User: How can a small protein grip a site that mixes greasy side chains, charged ones and exposed strand backbone? The target is the C2 domain of human protein unc-13 homolog D, and the binder is an 81-residue minibinder.

Target: ELGAVTVKASYRASEQKLRVELLSASSLLPLDSNGSSDPFVQLTLEPRHEFPELAARETQKHKKDLHPLFDETFEFLVPAEPCRKAGACLLLTVLDYDTLGADDLEGEAFLPLREVPGLSGSEEPG

Starting binder: QSARAEYEELFSEAEDDEEALLEAIAKLIARSFRPSSGAPISEEQKEDIYEMALITLDRYKERKKKGKPGIKRFLIVRVED

Modelled complex:
């Protein structure tokens, strides 16, 4: 009923690395006139003032696929401190690719970073 | 009928009242956060949802200012392992 994005995410403090495996999306809305969509996902860390140097990452674009299997891995080099603040999140923006330049926004999904293994729980000394 | 239609109607009707719009966005995000286990939303999760609603409102304003189509809906995040 609701569309979904499925991920694996973890953080390794020794490398200051957030690893996101973007596995799939499902039940996307058909935005094309032919009853389908050409989905891809942008990944950003929000809010921008906590993560100012990170460019958005993108999956490959899929053609006519409302249940795309992406299976792509993204790694972000980020300190743990900003990731543990309230509201720090991975924003997954699902777009419908348009070769004429105006990609349509299918939907947004949020993953709070402080729920990610390696970031969740209490602060731990070094 | 669908989450898509509800979301689009919300932004159409509440445009002039940012506090009402923010509260409605937070409720929609909270629906997408329902865990399959049925566990209640923690106080930390509520803080996160509010901040994410603020992010969403800013993004909506930016897209509207640029004449881009609105956001269609919020999606569930399923986390494996």
């Amino acid at each position: 009923e609701l569309g979904a994005v499925t991920v694996k995410a973890s953080y390794r403090a020794s490398e200051q690395k957030l690893r996101v495996e973007l596995l799939s999306a499902s039940s996307l809305l058909p935005l094309d006139s032919n009853g389908s969509s050409d989905p891809f996902v942008q990944l950003t860390l929000e809010p921008r003032h906590e993560f100012p140097e990170l460019a958005a990452r993108e999956t490959q674009k899929h053609k006519k696929d409302l249940h795309p299997l992406f299976d792509e891995t993204f790694e972000f080099l980020v300190p743990a401190e900003p990731c543990r603040k309230a509201g720090a999140c991975l924003l997954l923006t699902v777009l419908d690719y348009d070769t004429l330049g105006a990609d349509d926004l299918e939907g947004e999904a949020f993953l709070p970073l402080r729920e990610v293994p390696g970031l969740s729980g209490s602060e731990e000394p070094g | 009928q669908s989450a898509r239609a509800e979301y689009e109607e919300l932004f159409s009707e509440a445009e002039d009242d940012e506090e009402a719009l923010l509260e409605a966005i937070a409720k929609l995000i909270a629906r997408s956060f329902r865990p399959s286990s049925g566990a209640p939303i923690s106080e930390e999760q509520k803080e996160d949802i509010y901040e994410m609603a603020l992010i969403t409102l800013d993004r909506y304003k930016e897209r509207k200012k640029k004449g881009k189509p609105g956001i269609k809906r919020f999606l569930i995040v399923r986390v494996e392992d």

Reply: It has to cover the nonpolar surface while finding partners for the polar groups it buries. The starting binder sets two helices against the target's Phe110 and Pro112, with acids near the target's Arg114. Its last loop and strand pair with the target's backbone at Glu108, Gly3, Val5 and Val7. All structures and binding effects here, however plausible, are computed rather than measured.

User: Should I expect Arg73Val to boost binding?

Reply: No, the prediction is little change. The binder's loop gives up a salt bridge to the target's Glu106, a hydrogen bond to the Ser27 backbone and contact with Leu29. Valine keeps the backbone pairing with the target's Glu108, which may be what counts here. The starting design remains the running best.

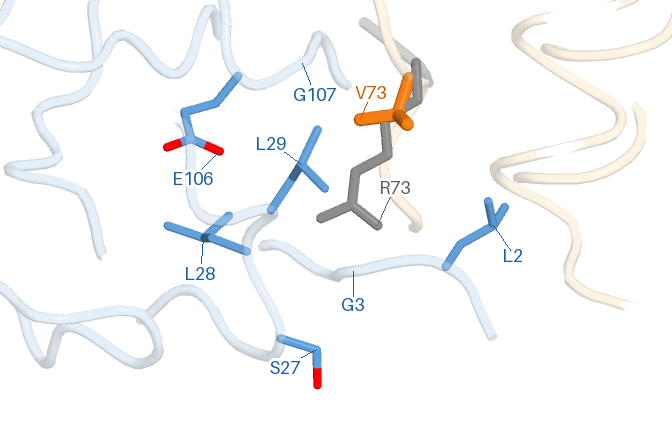
Arg73Val near the target's Ser27, Leu29 and Glu106, with the old side chain gray, the new one orange and target residues blue. In every panel, a dashed line is a polar contact in that particular model; the discussion ignores those that don't recur across predictions.

User: Should I prioritize Phe33Tyr + Asp81Glu when choosing which binders to make?

Reply: There is no particular reason to, as predicted binding holds level. On the second helix, tyrosine stays against the target's Pro112 and trades contact with Phe110 for a hydrogen bond to Glu115, perhaps an even exchange. The binder's last residue only grazes the target either way. Neither edit is kept.

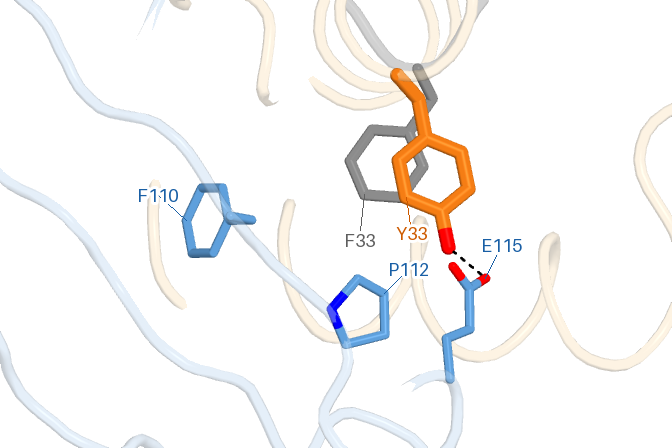
Phe33Tyr beside the target's Phe110, Pro112 and Glu115.

User: Does the Ile76Lys mutant bind less well than the running best?

Reply: No, it is predicted to bind better, and becomes the running best. This strand position keeps its backbone bonds to the target's Gly3 and Val5 and its contact with Ala4, but leaves Leu2. No new bond from the lysine explains the gain, though a charged side chain may suit a strand face open to water.

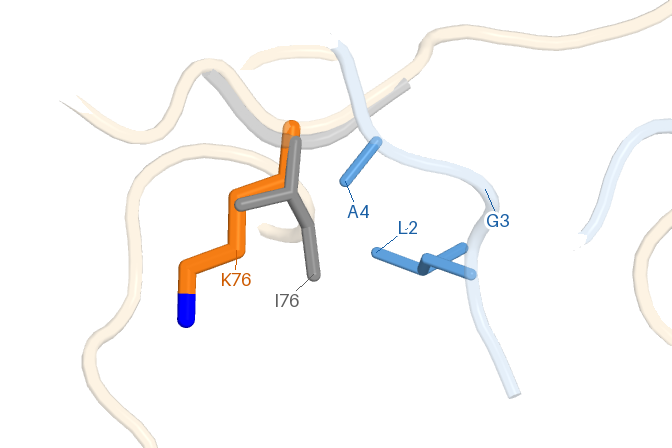
Ile76Lys alongside the target's Leu2, Gly3 and Ala4.

User: Is Met52Leu + Arg59Phe bad news for binding?

Reply: Yes, predicted binding falls, so both third-helix edits are dropped. Leucine touches the target's Cys89 and Phe110 as methionine does. Phenylalanine, however, loses arginine's salt bridge to the target's Glu108, hydrogen bond to Thr93 and contact with Leu91. That makes position 59 the likelier cause, although the edits are not tested apart.

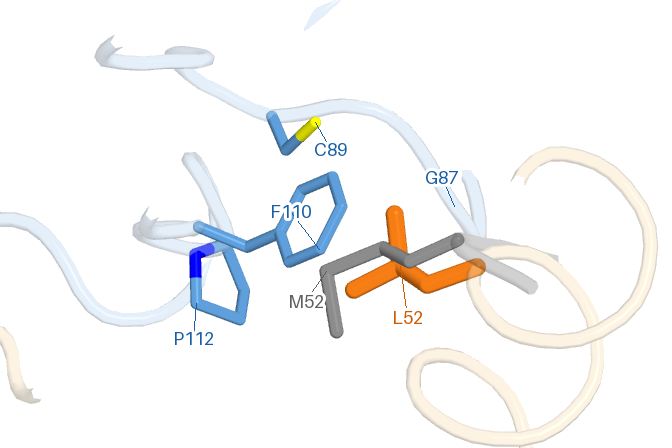
Met52Leu near the target's Cys89, Phe110 and Pro112.

User: Does Ile29Phe + Glu51Asp leave affinity intact?

Reply: No, predicted affinity drops sharply, and the pair is discarded. The binder's residue 29 still meets the target's Phe110, and residue 51 still meets Gly87, so these contacts do not explain the size of the loss. A bulky ring could crowd the helices, or the shorter acid could weaken its helix, but neither can be singled out.

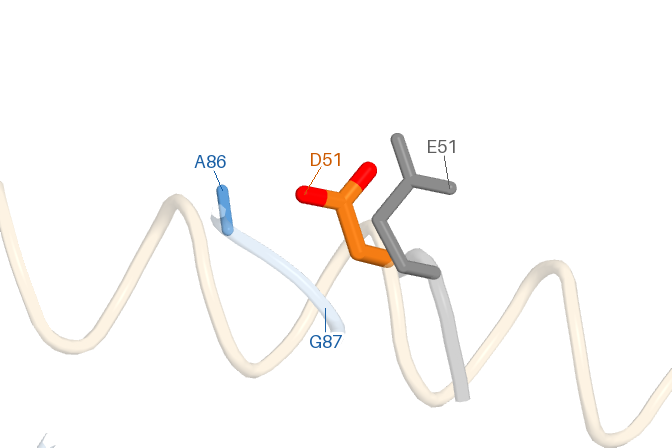
Glu51Asp next to the target's Ala86 and Gly87.

User: How does Glu47Lys + Leu75Met look for binding?

Reply: Unremarkable, with predicted binding about the same, so neither is kept. Reversing the charge at helix position 47 removes a salt bridge to the target's Arg114, which appears dispensable. In the loop, methionine lies against the target's Gly3, Val94 and Gly107 much as leucine does, and also touches Ala4.

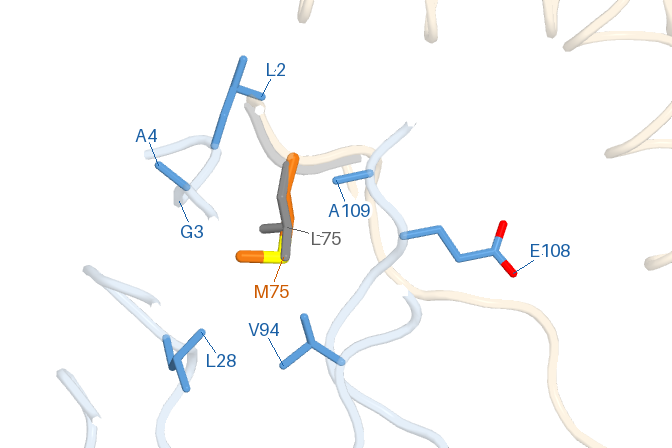
Leu75Met among the target's Gly3, Ala4, Val94 and Glu108.

User: Should I expect Asp48Asn to boost binding?

Reply: No, a decline is predicted, and aspartate stays. Asparagine keeps this helix position's hydrogen bond to the target's Gly87 backbone but loses the salt bridge to Arg114 and contact with Pro112. The binder's Glu44 also loses its backbone hydrogen bond to that arginine. Since the two side chains are similar in size, the charge probably matters, even with the target's Glu115 nearby.

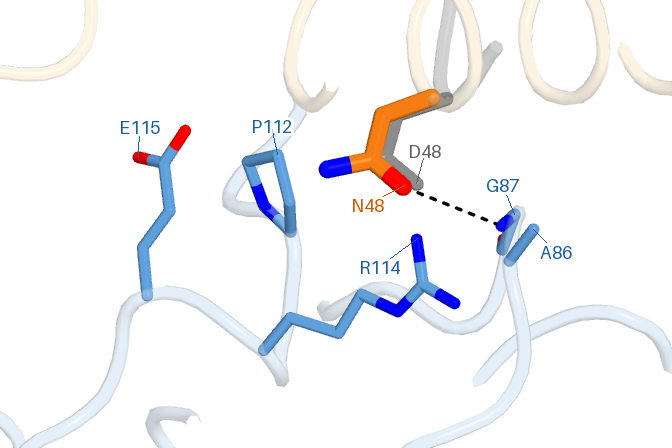
Asp48Asn near the target's Gly87, Pro112, Arg114 and Glu115.

User: Should I prioritize Lys72Arg?

Reply: Not especially; computed binding is about the same, so lysine stays. Arginine in this loop still touches the target's Leu105 and swaps contact with Glu106 for a salt bridge to Glu108. The binder's Ile71 meanwhile slips off that leucine, possibly offsetting the new bond.

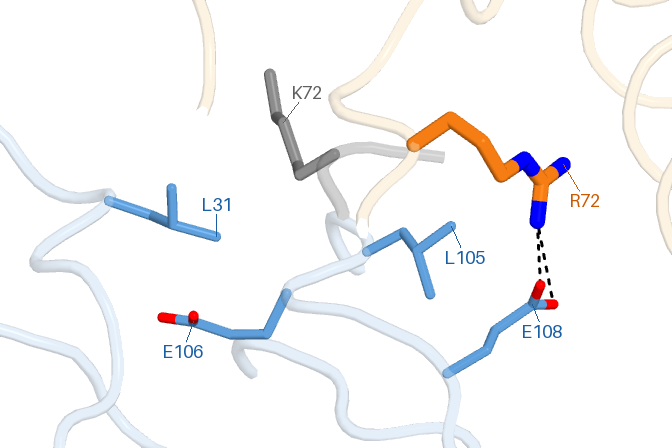
Lys72Arg beside the target's Leu105, Glu106 and Glu108.

User: Does the Glu44Gln + Leu75Tyr mutant bind less well than the running best?

Reply: No, it is predicted to bind better, and both edits join Lys76 in the running best. Tyrosine retains contact with the target's Gly3, Val94 and Gly107, reaches Leu28, and hydrogen-bonds to Glu106 and the Leu29 backbone. A ring with a polar tip seems suited to this pocket, offering bonds that leucine and methionine do not make. Glutamine stays against the target's Arg114 without the backbone hydrogen bond. Tyrosine is the more plausible contributor, but the gain belongs to the pair.

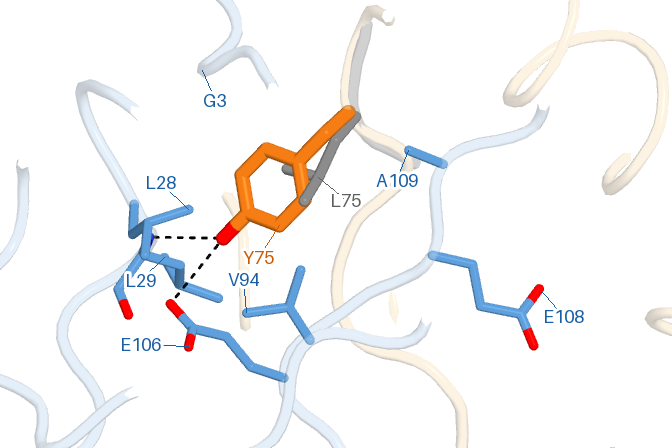
Leu75Tyr among the target's Leu28, Leu29, Val94 and Glu106.

User: Is Thr56Ala bad news for binding?

Reply: It is neither good nor bad in the prediction, and threonine stays. Alanine removes a hydrogen bond from the third helix to the target's Glu108 and hardly reaches the surface. That acid has other binder partners, which may make this one expendable.

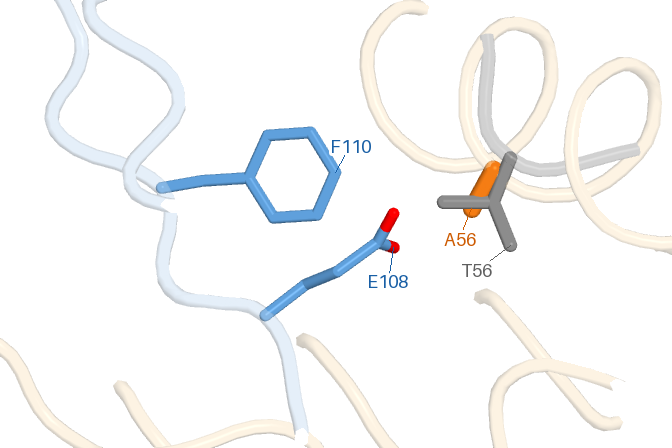
Thr56Ala near the target's Glu108 and Phe110.

User: Does Glu80Val leave affinity intact?

Reply: Yes, predicted affinity is essentially intact, and the edit is not adopted. Near the strand's end, valine loses contact with the target's Leu23 but keeps Thr6, Lys8 and the backbone pairing with Val7. The acid seems unnecessary.

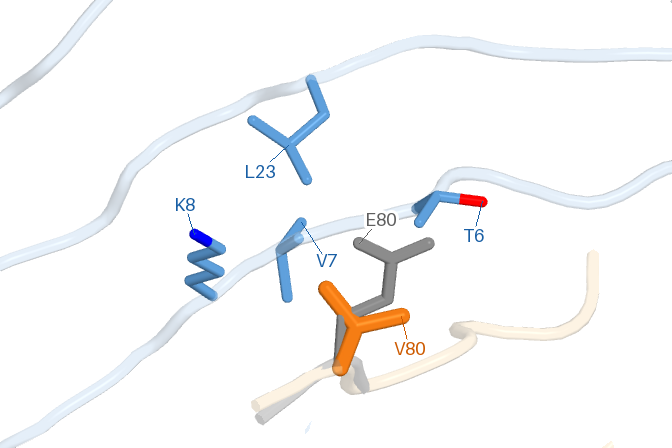
Glu80Val alongside the target's Thr6, Val7, Lys8 and Leu23.

User: How does Ala20Lys look for binding?

Reply: Neutral in the prediction, so alanine stays. Neither side chain at this second-helix position makes lasting contact with the target, which fits the lack of effect.

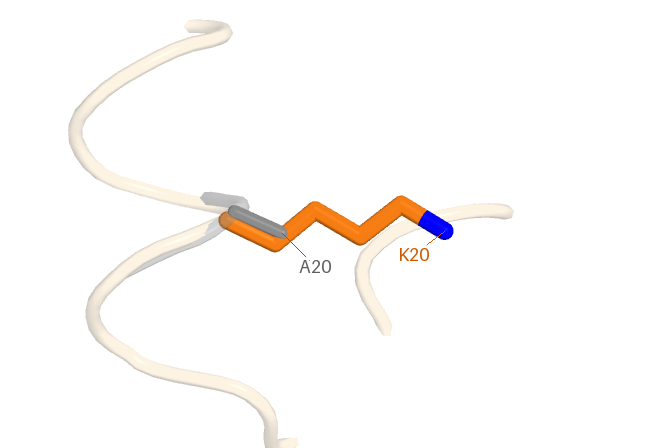
Ala20Lys, with no target residue close enough to be drawn.

User: Should I expect Val79Leu to boost binding?

Reply: No, expect little change. Valine in the binder's strand touches the target's Leu111, and leucine adds Val7, Lys8 and Ala9, while the binder's Glu80 loses the target's Leu23. The wider contact brings no computed benefit, so valine stays.

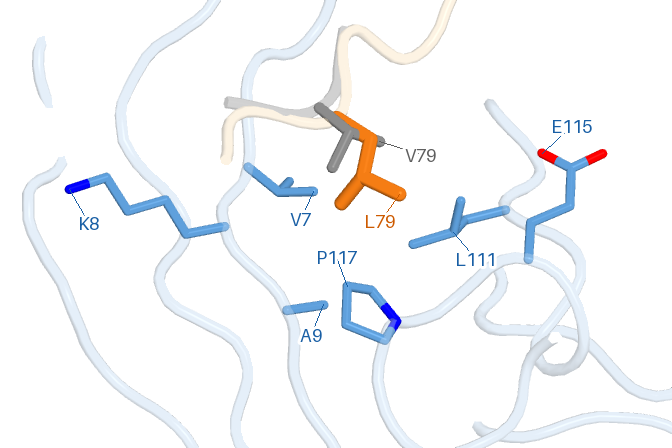
Val79Leu among the target's Val7, Lys8, Ala9 and Leu111.

User: Should I prioritize Arg78Lys?

Reply: Nothing argues for it; predicted binding is level, and arginine stays. Lysine loses a salt bridge to the target's Glu1 but preserves contact with Ala4 and Thr6 and the backbone bonds to Val5 and Val7. The strand pairing probably outweighs a salt bridge at a chain end.

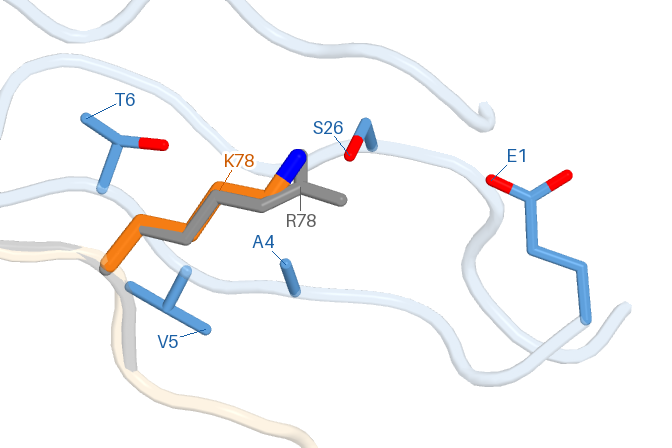
Arg78Lys near the target's Glu1, Ala4, Val5 and Thr6.

User: Does the Ile71Ser mutant bind less well than the running best?

Reply: No, it is predicted to bind about as well, and is not carried forward. Like isoleucine, serine in this loop touches the target's Leu105 and Glu108. It gains a hydrogen bond to that acid as the binder's Thr56 loses one. A large greasy side chain seems unnecessary here.

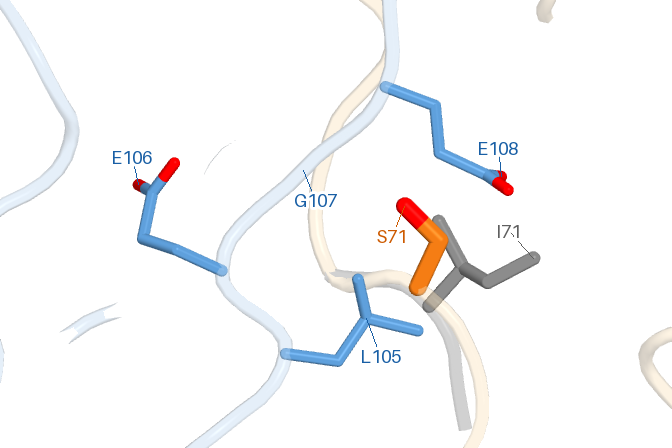
Ile71Ser beside the target's Leu105 and Glu108.

User: Is Ile71Pro bad news for binding?

Reply: No, it is good news in the prediction, and proline enters the running best. It touches the target's Leu105 and Glu108 just as isoleucine and serine do. New hydrogen bonds appear elsewhere, from the binder's Lys72 to the target's Leu105 backbone and from the binder's Arg4 to the target's Pro30 backbone. Proline restricts the chain, so it may hold the loop in a favorable shape.

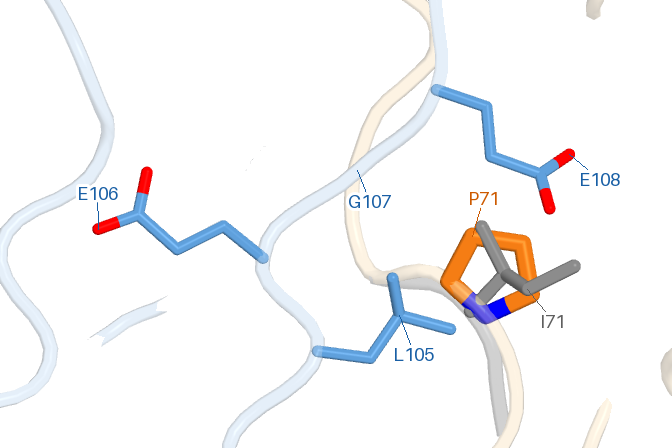
Ile71Pro against the target's Leu105 and Glu108.

User: Does Gln45Ser leave affinity intact?

Reply: Yes, computed affinity barely moves, and glutamine stays. The shorter serine on the third helix loses the hydrogen bond to the target's Glu115. That bond comes and goes among earlier mutants, suggesting it contributes little.

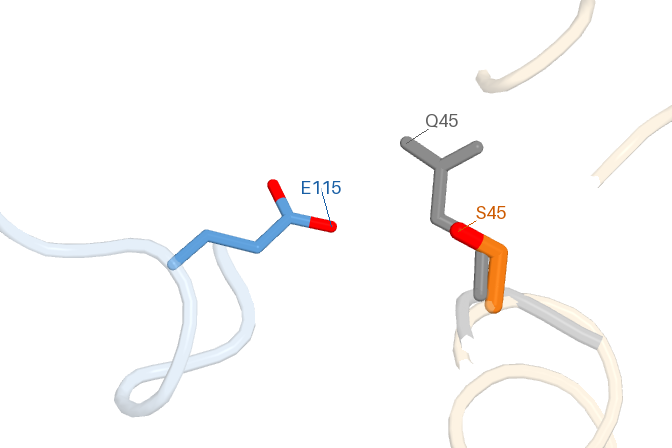
Gln45Ser near the target's Glu115.

User: How does Tyr75Ile + Lys76Phe look for binding?

Reply: Poor; predicted binding deteriorates greatly, and both are rejected. Isoleucine adds contact with the target's Ala4 and Ala109 but loses Leu28 and the hydrogen bonds to Glu106 and the Leu29 backbone. Phenylalanine keeps lysine's contacts while making the strand face greasy again. Backbone pairing survives at both positions, which points to the side chains, though their shares of the loss are unknown.

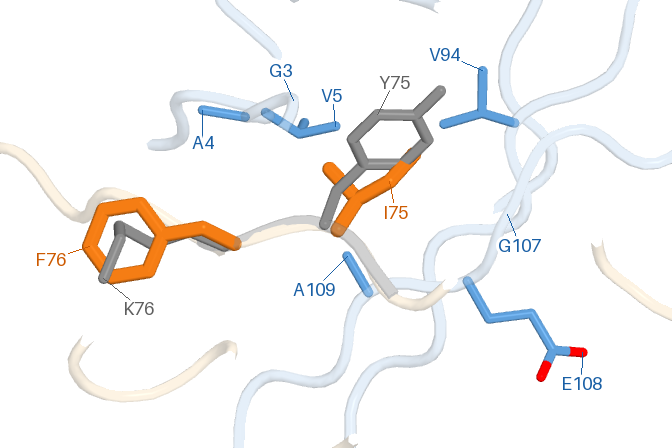
Tyr75Ile + Lys76Phe near the target's Gly3, Ala4, Val94 and Ala109.

User: Should I expect Ala3Pro + Ile29Leu to boost binding?

Reply: No, the prediction is little change, and neither is kept. The binder's position 3, early in the first helix, makes no lasting target contact with either residue. Leucine meets the target's Phe110 as isoleucine does, so a similarly sized aliphatic side chain appears acceptable.

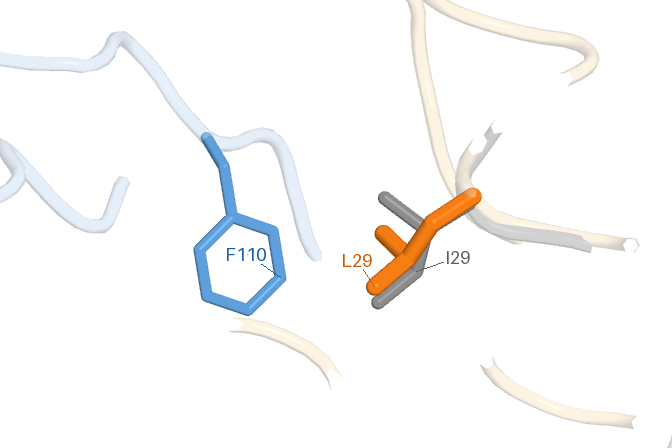
Ile29Leu against the target's Phe110.

User: Which design comes out best overall?

Reply: The one carrying Glu44Gln + Ile71Pro + Leu75Tyr + Ile76Lys. It is predicted to bind far better than the start, with a confidently modelled interface.

Final binder: QSARAEYEELFSEAEDDEEALLEAIAKLIARSFRPSSGAPISEQQKEDIYEMALITLDRYKERKKKGKPGPKRFYKVRVED

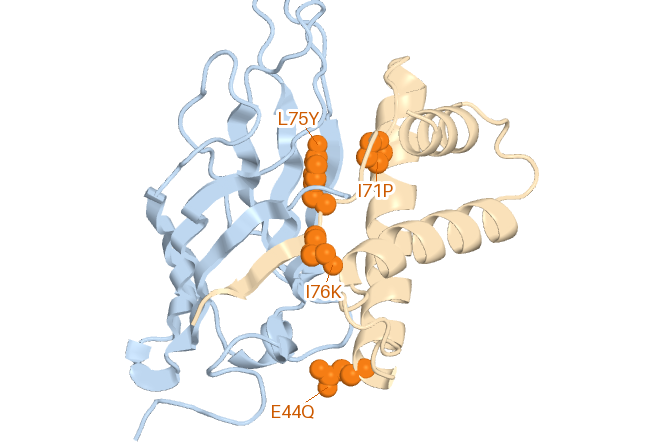
The whole final complex, target pale blue and binder pale orange, with side chains that differ from the start as orange spheres.

User: What does this target want from a binder?

Reply: The predictions favor a loop and strand that pair with the target's backbone, here through binder residues 73, 75, 76, 78 and 80. Along that stretch they favor proline at 71 and lysine at 76. They also favor tyrosine at 75, packing on the target's Leu28 and Val94 while bonding to Glu106, although its gain comes together with glutamine at 44.

On the helices, they favor aspartate at 48 facing the target's Arg114 and probably arginine at 59 facing Thr93 and Glu108. Nonpolar side chains at binder positions 29, 33 and 52, with Phe74 and Val77, cover the patch around the target's Phe110. The polar side-chain bonds from binder positions 45, 47, 56, 73 and 78 each appear dispensable.

The predictions argue against neutralizing Asp48, and against three pairs whose members are not tested alone: Met52Leu + Arg59Phe and, most strongly, Ile29Phe + Glu51Asp and Tyr75Ile + Lys76Phe.